Mutations in a minibinder against Azospirillum acyl carrier protein

Target, acyl carrier protein from Azospirillum: MDKSMERENVSTLLLEVMQSVFFDPGITIDDETVAEDVNGWDSLSHVRLLLAIEKKFSITIGPLEADRLKNVGELIDLIQKKMAG

Starting minibinder, 94 residues: SNKLKVLNKALEIFRALSKKAKGGKGSMFGGFDFDFDFDYDDLFNEDFLKEVAKDFGISLKEIKSFVDEVKEIPNIEMAFAYFVKFLRRELENQ

In silico complex, binder last:
Amino acid sequence: MDKSMERENVSTLLLEVMQSVFFDPGITIDDETVAEDVNGWDSLSHVRLLLAIEKKFSITIGPLEADRLKNVGELIDLIQKKMAG
Amino acid sequence: SNKLKVLNKALEIFRALSKKAKGGKGSMFGGFDFDFDFDYDDLFNEDFLKEVAKDFGISLKEIKSFVDEVKEIPNIEMAFAYFVKFLRRELENQ
Repeated sequence: MDKSMERENVSTLLLEVMQSVFFDPGITIDDETVAEDVNGWDSLSHVRLLLAIEKKFSITIGPLEADRLKNVGELIDLIQKKMAG
Repeated sequence: SNKLKVLNKALEIFRALSKKAKGGKGSMFGGFDFDFDFDYDDLFNEDFLKEVAKDFGISLKEIKSFVDEVKEIPNIEMAFAYFVKFLRRELENQ
């Protein structure tokens, strides 16, 4: 069943979460975006971001899954995967 | 509550680790950039884990399983950050 959200929709919602968490409505992302590309993305805000993502998408992200991510594109893929079940 | 006291202690440890990482190397997405100055067993010592288990009402087995998972993360600041995330989520779930 197609209850999984389309990747573009995940990306749009993730961007909204990021803009809120980092207090910066000017943030833009693409699949190659890394934390160094985003002002205010540090270890503390990373935790806040992951918690906000878990709440927004009703998912749980484990520590090894989070640590293995290389960029925002992989984060979007992980979110989409977790929503599918 | 005792949960808040433990979380605040964990946040103090996290802030100390974060200051050390900013003076050195850090990556928010997984990668190599660490000094091997910290012993994970000293940071996640038995007495601390027992305090967390008691105050959060979580089995010691469950907490040790989580710690075993985060010990595989080479950046100790991020390993502890994920532990803080775990505690914050448990607090929210009540």

The site on the target is mostly helical. Leu44, Val47, Leu50 and Leu51 form a hydrophobic surface bordered by Ser43, His46 and Glu54, while Pro63, Leu64, Ala66 and Asp67 form a neighbouring patch. The starting binder sets helix 1 against Ser43 and Leu44, helix 3 against Pro63 and Leu64, and helix 4 across both areas, with a loop reaching Trp41. All structures and binding effects here are computed, not measured. Every mutation is in the binder, and each round is compared with the working design, the best one so far.

In round 1, with p.Met28His in place, the binder appears to match the working design in predicted affinity. Met28, in a loop, rests against target Ala35, Trp41, Asp42, Ser43 and His46, whereas histidine finds no lasting partner. This suggests that the methionine contributes little. The mutation is not kept.

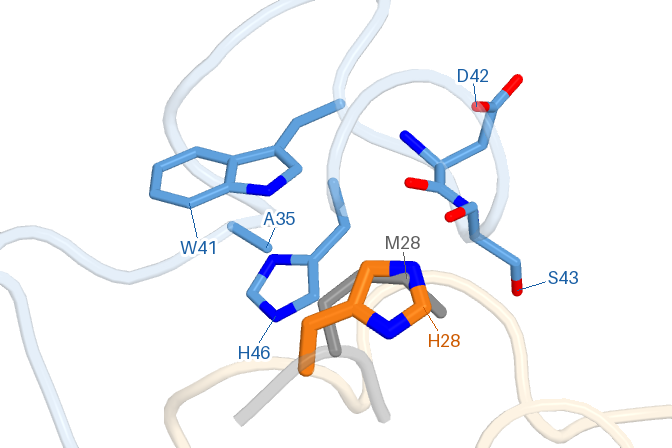
The p.Met28His site, with the old side chain in gray, the new one in orange, and target Ala35, Trp41, Asp42, Ser43 and His46 in blue. In every panel, a dashed line is a polar contact in that particular model; the text follows the consensus of the predictions, so the two can differ.

In round 2, the prediction for p.Phe14Leu is strongly affinity-enhancing. Phe14 in helix 1 touches target Ser43 and Leu44, and leucine keeps only Leu44. Elsewhere, binder Ile73 gains target Leu64, and binder Arg88 comes near the similarly charged target Arg48. The smaller hydrophobic side chain may let the helices settle better on the site. This variant becomes the working design.

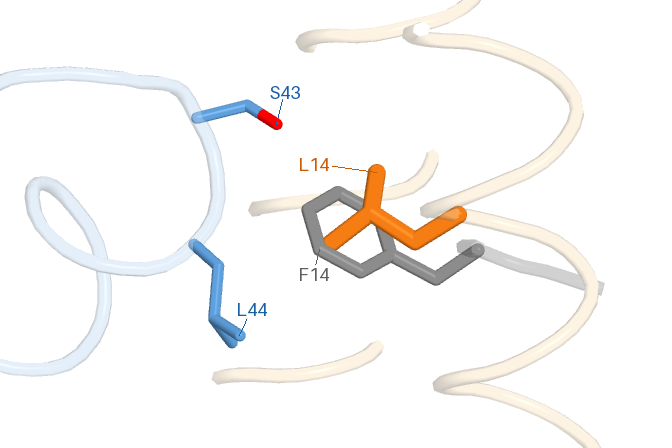
The p.Phe14Leu site beside target Ser43 and Leu44.

Round 3 puts p.Ala81Gly/p.Tyr82Leu/p.Arg89Gln on the binder; predicted affinity is greatly decreased. In helix 4, Ala81 grazes target Ser43 and Val47, Tyr82 hydrogen-bonds to target His46 amid Leu50, Pro63, Ala66 and Asp67, and Arg89 forms a salt bridge with target Glu54. The variant cannot be placed reliably and is dropped. Loss of the ring, loss of the charge or a helix loosened by glycine could each contribute.

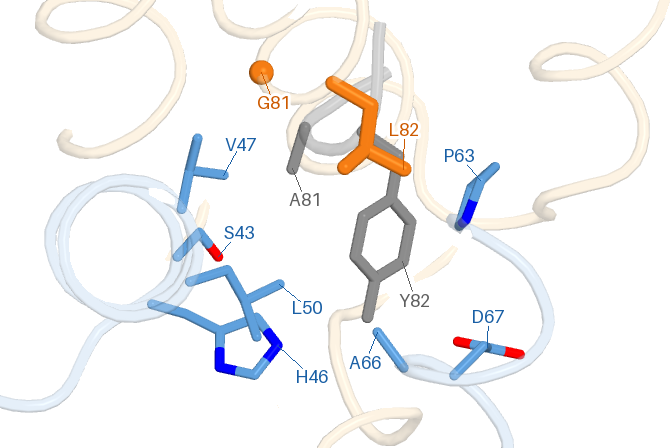
The p.Ala81Gly/p.Tyr82Leu sites, with target residues including His46, Val47, Leu50 and Pro63.

For round 4, consider p.Met28Pro, which is predicted to leave binding about the same. Met28 now touches only target Ala35 and Trp41. Proline adds Asp42 and His46, and binder Phe29 gains target Ala35 and Val72. Extra contact in this loop seems to matter as little as the earlier loss, and methionine stays.

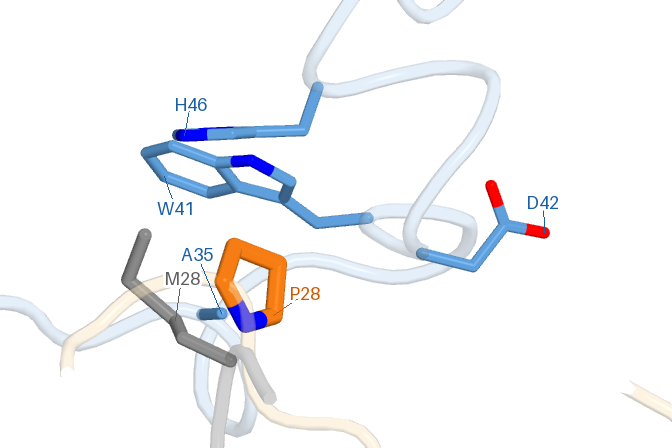
The p.Met28Pro site with target Ala35, Trp41, Asp42 and His46.

Taken alone, the p.Glu72Lys variant of round 5 is expected to bind about as tightly as the working design. Glu72 in helix 3 only brushes target Leu64, while lysine lies against it, presumably through its aliphatic stem. Neither that contact nor the reversed charge brings an evident benefit, and the mutation is set aside.

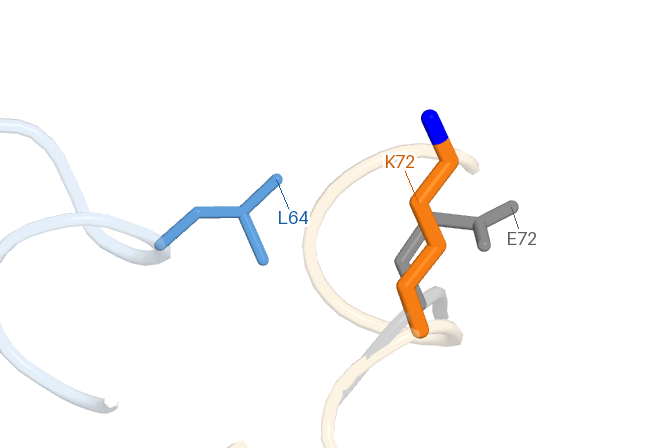
The p.Glu72Lys site beside target Leu64.

If the binder takes on p.Ser18Tyr/p.Ile73Glu/p.Pro74Gly, as in round 6, its predicted engagement is severely impaired. Ser18 in helix 1 and Pro74 in a loop barely reach target Ser43 and Asp67, respectively, but Ile73 nestles against target Pro63, Leu64 and Asp67. No dependable pose emerges. Glutamate may fit poorly between nonpolar residues and an aspartate, although the other mutations could share responsibility. None is kept.

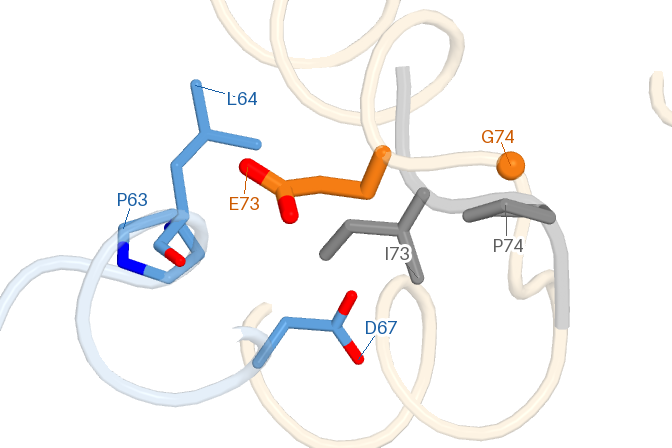
The p.Ile73Glu/p.Pro74Gly sites, overlaid on the earlier design's pose, with target Pro63, Leu64 and Asp67.

In round 7, with p.Glu72Gln/p.Val84Phe/p.Arg88Trp in place, the binder is predicted to outbind the working design. Gln72 turns a glancing contact with target Leu64 into packing. In helix 4, Phe84 covers target Leu44 and Val47, where valine hardly reached Val47. Trp88 keeps target Leu51 while removing the positive charge near target Arg48, and binder Leu11 gains target Leu44. Better hydrophobic coverage and less repulsion are both plausible causes, but neither is isolated. All three mutations are carried forward.

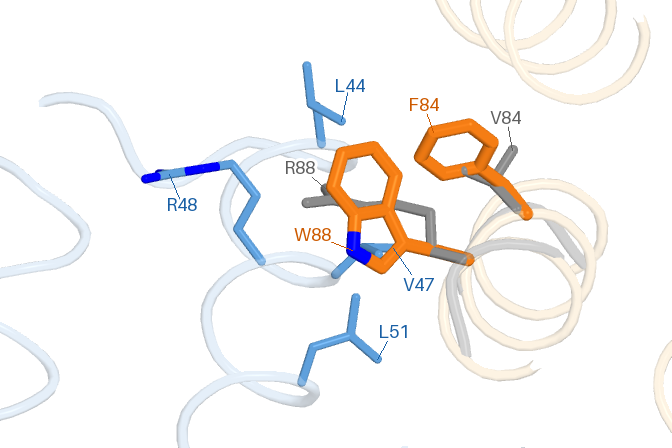
The p.Val84Phe/p.Arg88Trp sites with target Leu44, Val47, Arg48 and Leu51.

In round 8, the prediction for p.Ile73Arg/p.Pro74Thr/p.Arg89Lys is strongly affinity-reducing. Arg73 keeps target Leu64 but loses Pro63 and Asp67, while Thr74 remains peripheral. Lys89 preserves the salt bridge to target Glu54 but trades Thr60, including a hydrogen bond, for Leu51. The binder shifts, parting its Glu69, Gln72 and Tyr82 from target Pro63, Leu64 and Leu50, respectively. This wider loss of packing may explain the result, and the variant is discarded.

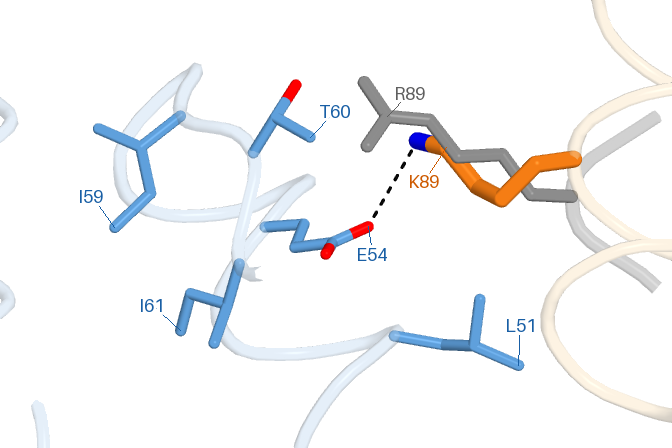
The p.Arg89Lys site, with target residues including Leu51, Glu54 and Thr60.

Round 9 puts p.Leu14Phe/p.Phe66Ile/p.Tyr82Phe on the binder; computed affinity falls sharply. Phe14 regains target Ser43, Ile66 in helix 3 loses the ring's contact with target Pro63, and Phe82 loses both the hydrogen bond and the packing with target His46. Binder Ile73 and Phe84 also leave target Leu64 and Leu44, respectively. Undoing round 2 probably accounts for part of the decline, so the value of the tyrosine hydroxyl remains uncertain. The working design stands.

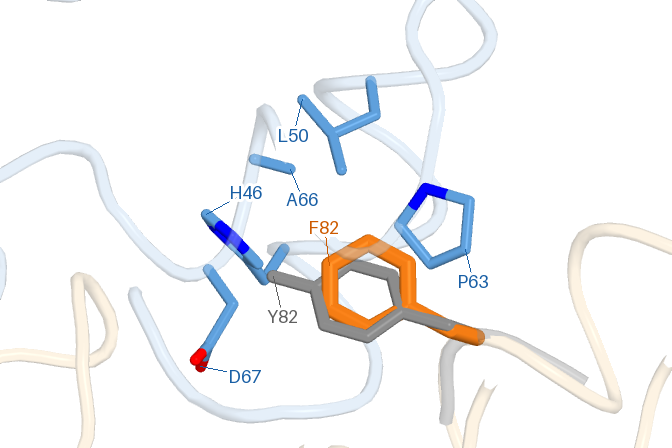
The p.Tyr82Phe site with target His46, Leu50, Pro63, Ala66 and Asp67.

For round 10, consider p.Lys64Arg, which leaves modelled binding essentially unchanged. Neither side chain at this helix 3 position makes sustained contact with the target, and the charge is conserved. Lysine is retained.

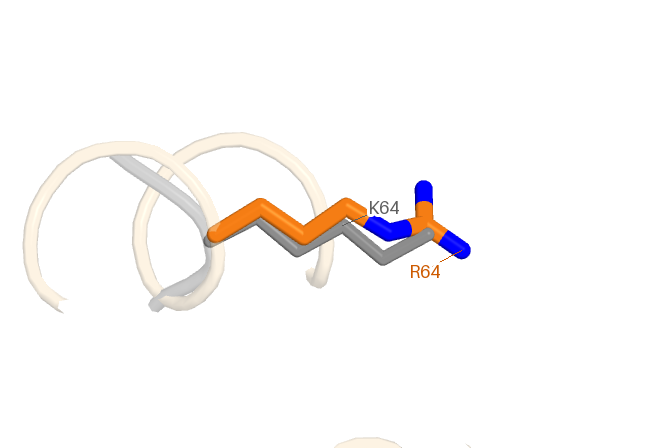
The p.Lys64Arg site, with no target residue near enough to draw.

The p.Leu14Val/p.Pro74Arg/p.Lys85Glu variant of round 11 is expected to bind far less tightly than the working design. Lys85 in helix 4 lies along target Val47, Leu50 and Leu51, pairs with Glu54 and hydrogen-bonds to the Ile61 backbone. Leu14 contacts target Leu44, and Pro74 skims target Asp67. The variant has no trustworthy pose and is dropped. Glutamate might repel target Glu54, and valine might fall short of Leu44.

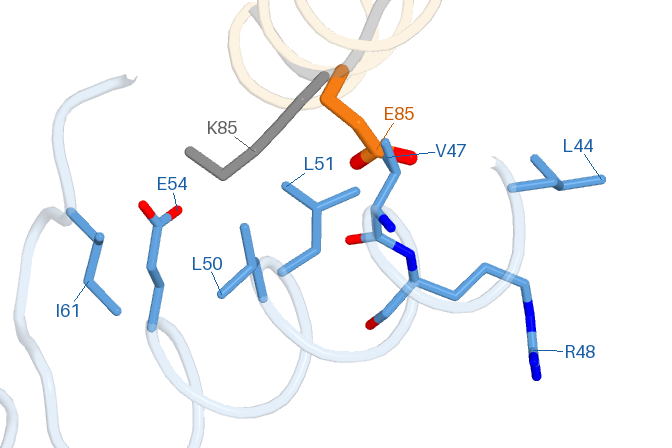
The p.Lys85Glu site, overlaid on the earlier design's pose, with target residues including Val47, Leu50, Leu51, Glu54 and Ile61.

If the binder takes on p.Met78Gln/p.Lys85Val/p.Glu92Trp, as in round 12, its engagement is predicted to be greatly impaired. These helix 4 mutations replace a methionine lying against target Ser43 and His46, and remove the charges that pair Lys85 with target Glu54 and Glu92 with target Lys55. Placement of the variant is too uncertain to show which loss matters, and it is not adopted.

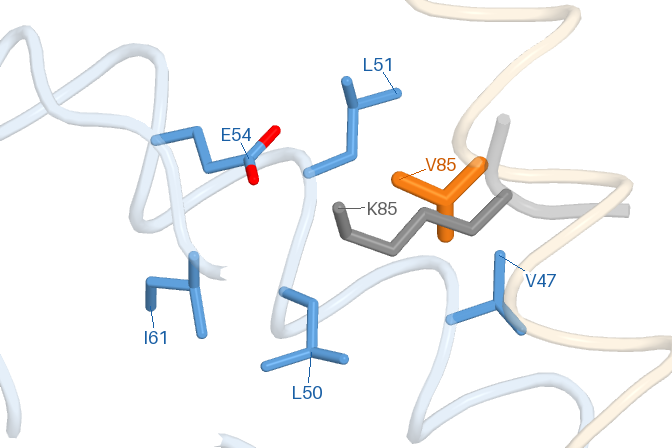
The p.Lys85Val site with target Val47, Leu50, Leu51, Glu54 and Ile61.

In round 13, with p.Phe38Leu/p.Phe84Val/p.Lys85Ala in place, the binder appears to match the working design in computed affinity. Loop position 38 has no stable target contact either way. Val84 only grazes target Val47, and both it and binder Leu11 lose target Leu44. Ala85 keeps just target Val47, giving up the salt bridge and hydrogen bond. The contacts do not explain this tolerance, but Lys85 seems dispensable here, so its absence alone is unlikely to explain rounds 11 and 12. The working design is unchanged.

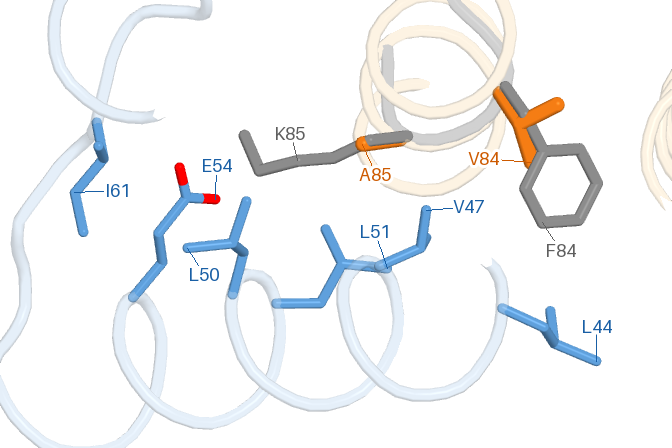
The p.Phe84Val/p.Lys85Ala sites, with target residues including Leu44, Val47 and Glu54.

In round 14, the prediction for p.Val70Ile/p.Ile73Thr/p.Ala81Gly is strongly affinity-reducing. Val70 in helix 3 and Ile73 both meet target Pro63, with Ile73 also covering Leu64 and Asp67, while Ala81 lightly touches target Ser43 and Val47. No reliable arrangement is found for the variant, which is rejected. Disturbed packing around Pro63 or a more flexible helix 4 could be responsible.

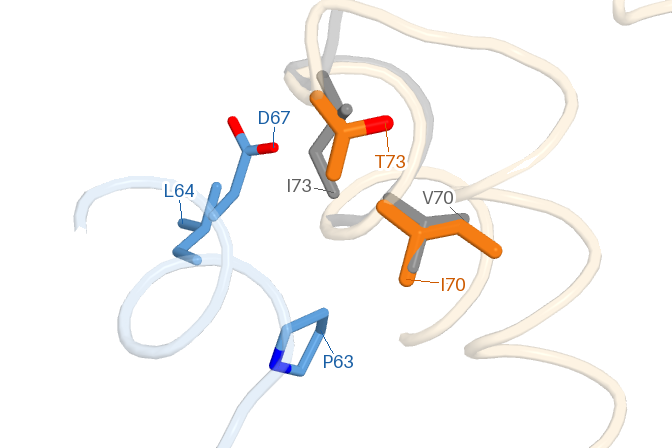
The p.Val70Ile/p.Ile73Thr sites with target Pro63, Leu64 and Asp67.

Round 15 puts p.Trp88Met on the binder; predicted affinity roughly matches that of the working design. Both side chains rest on target Leu51, suggesting that an uncharged, hydrophobic residue serves without an aromatic ring. Tryptophan stays.

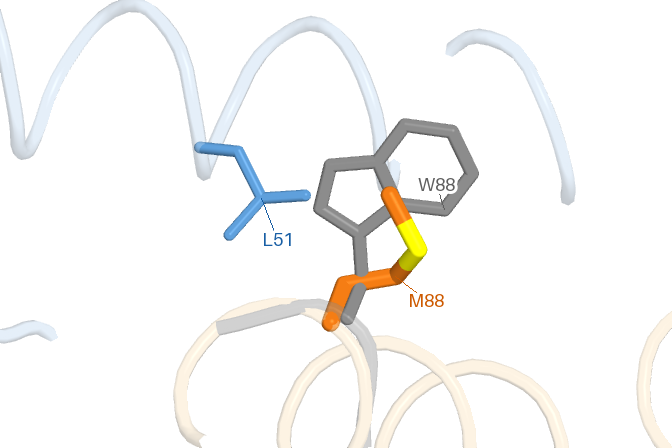
The p.Trp88Met site beside target Leu51.

For round 16, consider p.Leu14Met/p.Phe66Val/p.Tyr82Lys, which is predicted to worsen binding greatly. Beforehand, Leu14 meets target Leu44, Phe66 meets target Pro63, and Tyr82 sits among target His46, Leu50, Pro63 and Ala66. New contacts cannot be assigned with confidence. Removing the rings and bringing a charge into largely nonpolar surroundings is a plausible cause. The variant is not kept.

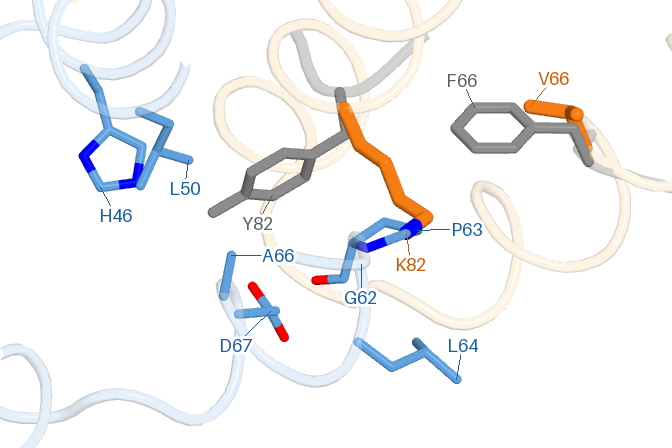
The p.Phe66Val/p.Tyr82Lys sites, overlaid on the earlier design's pose, with target residues including His46, Leu50, Pro63 and Ala66.

The best design overall is that of round 7, carrying p.Phe14Leu/p.Glu72Gln/p.Val84Phe/p.Arg88Trp. Its interface is modelled with confidence, and its predicted binding is far better than that of the starting design.

Final sequence: SNKLKVLNKALEILRALSKKAKGGKGSMFGGFDFDFDFDYDDLFNEDFLKEVAKDFGISLKEIKSFVDEVKQIPNIEMAFAYFFKFLWRELENQ

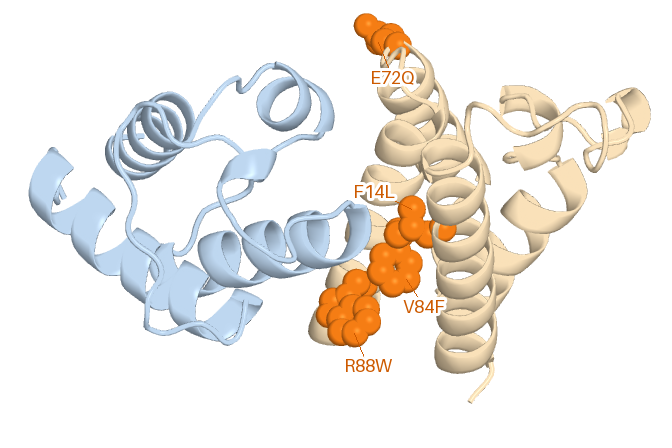
The whole final complex, with the target in pale blue, the binder in pale orange and the side chains that differ from the start as orange spheres.

The predictions favor a binder that covers both nonpolar areas of this target. The clearest preference is for leucine over phenylalanine at binder position 14, against target Leu44. Binder Phe66, Val70 and Ile73 supply hydrophobic packing around target Pro63, and binder Tyr82 links that patch to target His46. Every variant altering position 73 or 82 fares much worse, though always alongside other mutations. Binder Met78 against target His46, and binder Arg89 and Glu92 opposite target Glu54 and Lys55, seem worth keeping on similarly indirect evidence.

Position 88 accepts tryptophan or methionine over target Leu51, while binder Phe84 and Lys85 appear replaceable despite their contacts. Binder positions 28, 64 and 72 are insensitive to the single mutations tried. The predictions disfavor combinations that put polar or charged residues at 73, replace Tyr82, introduce glycine at 81, or set a negative charge beside target Glu54.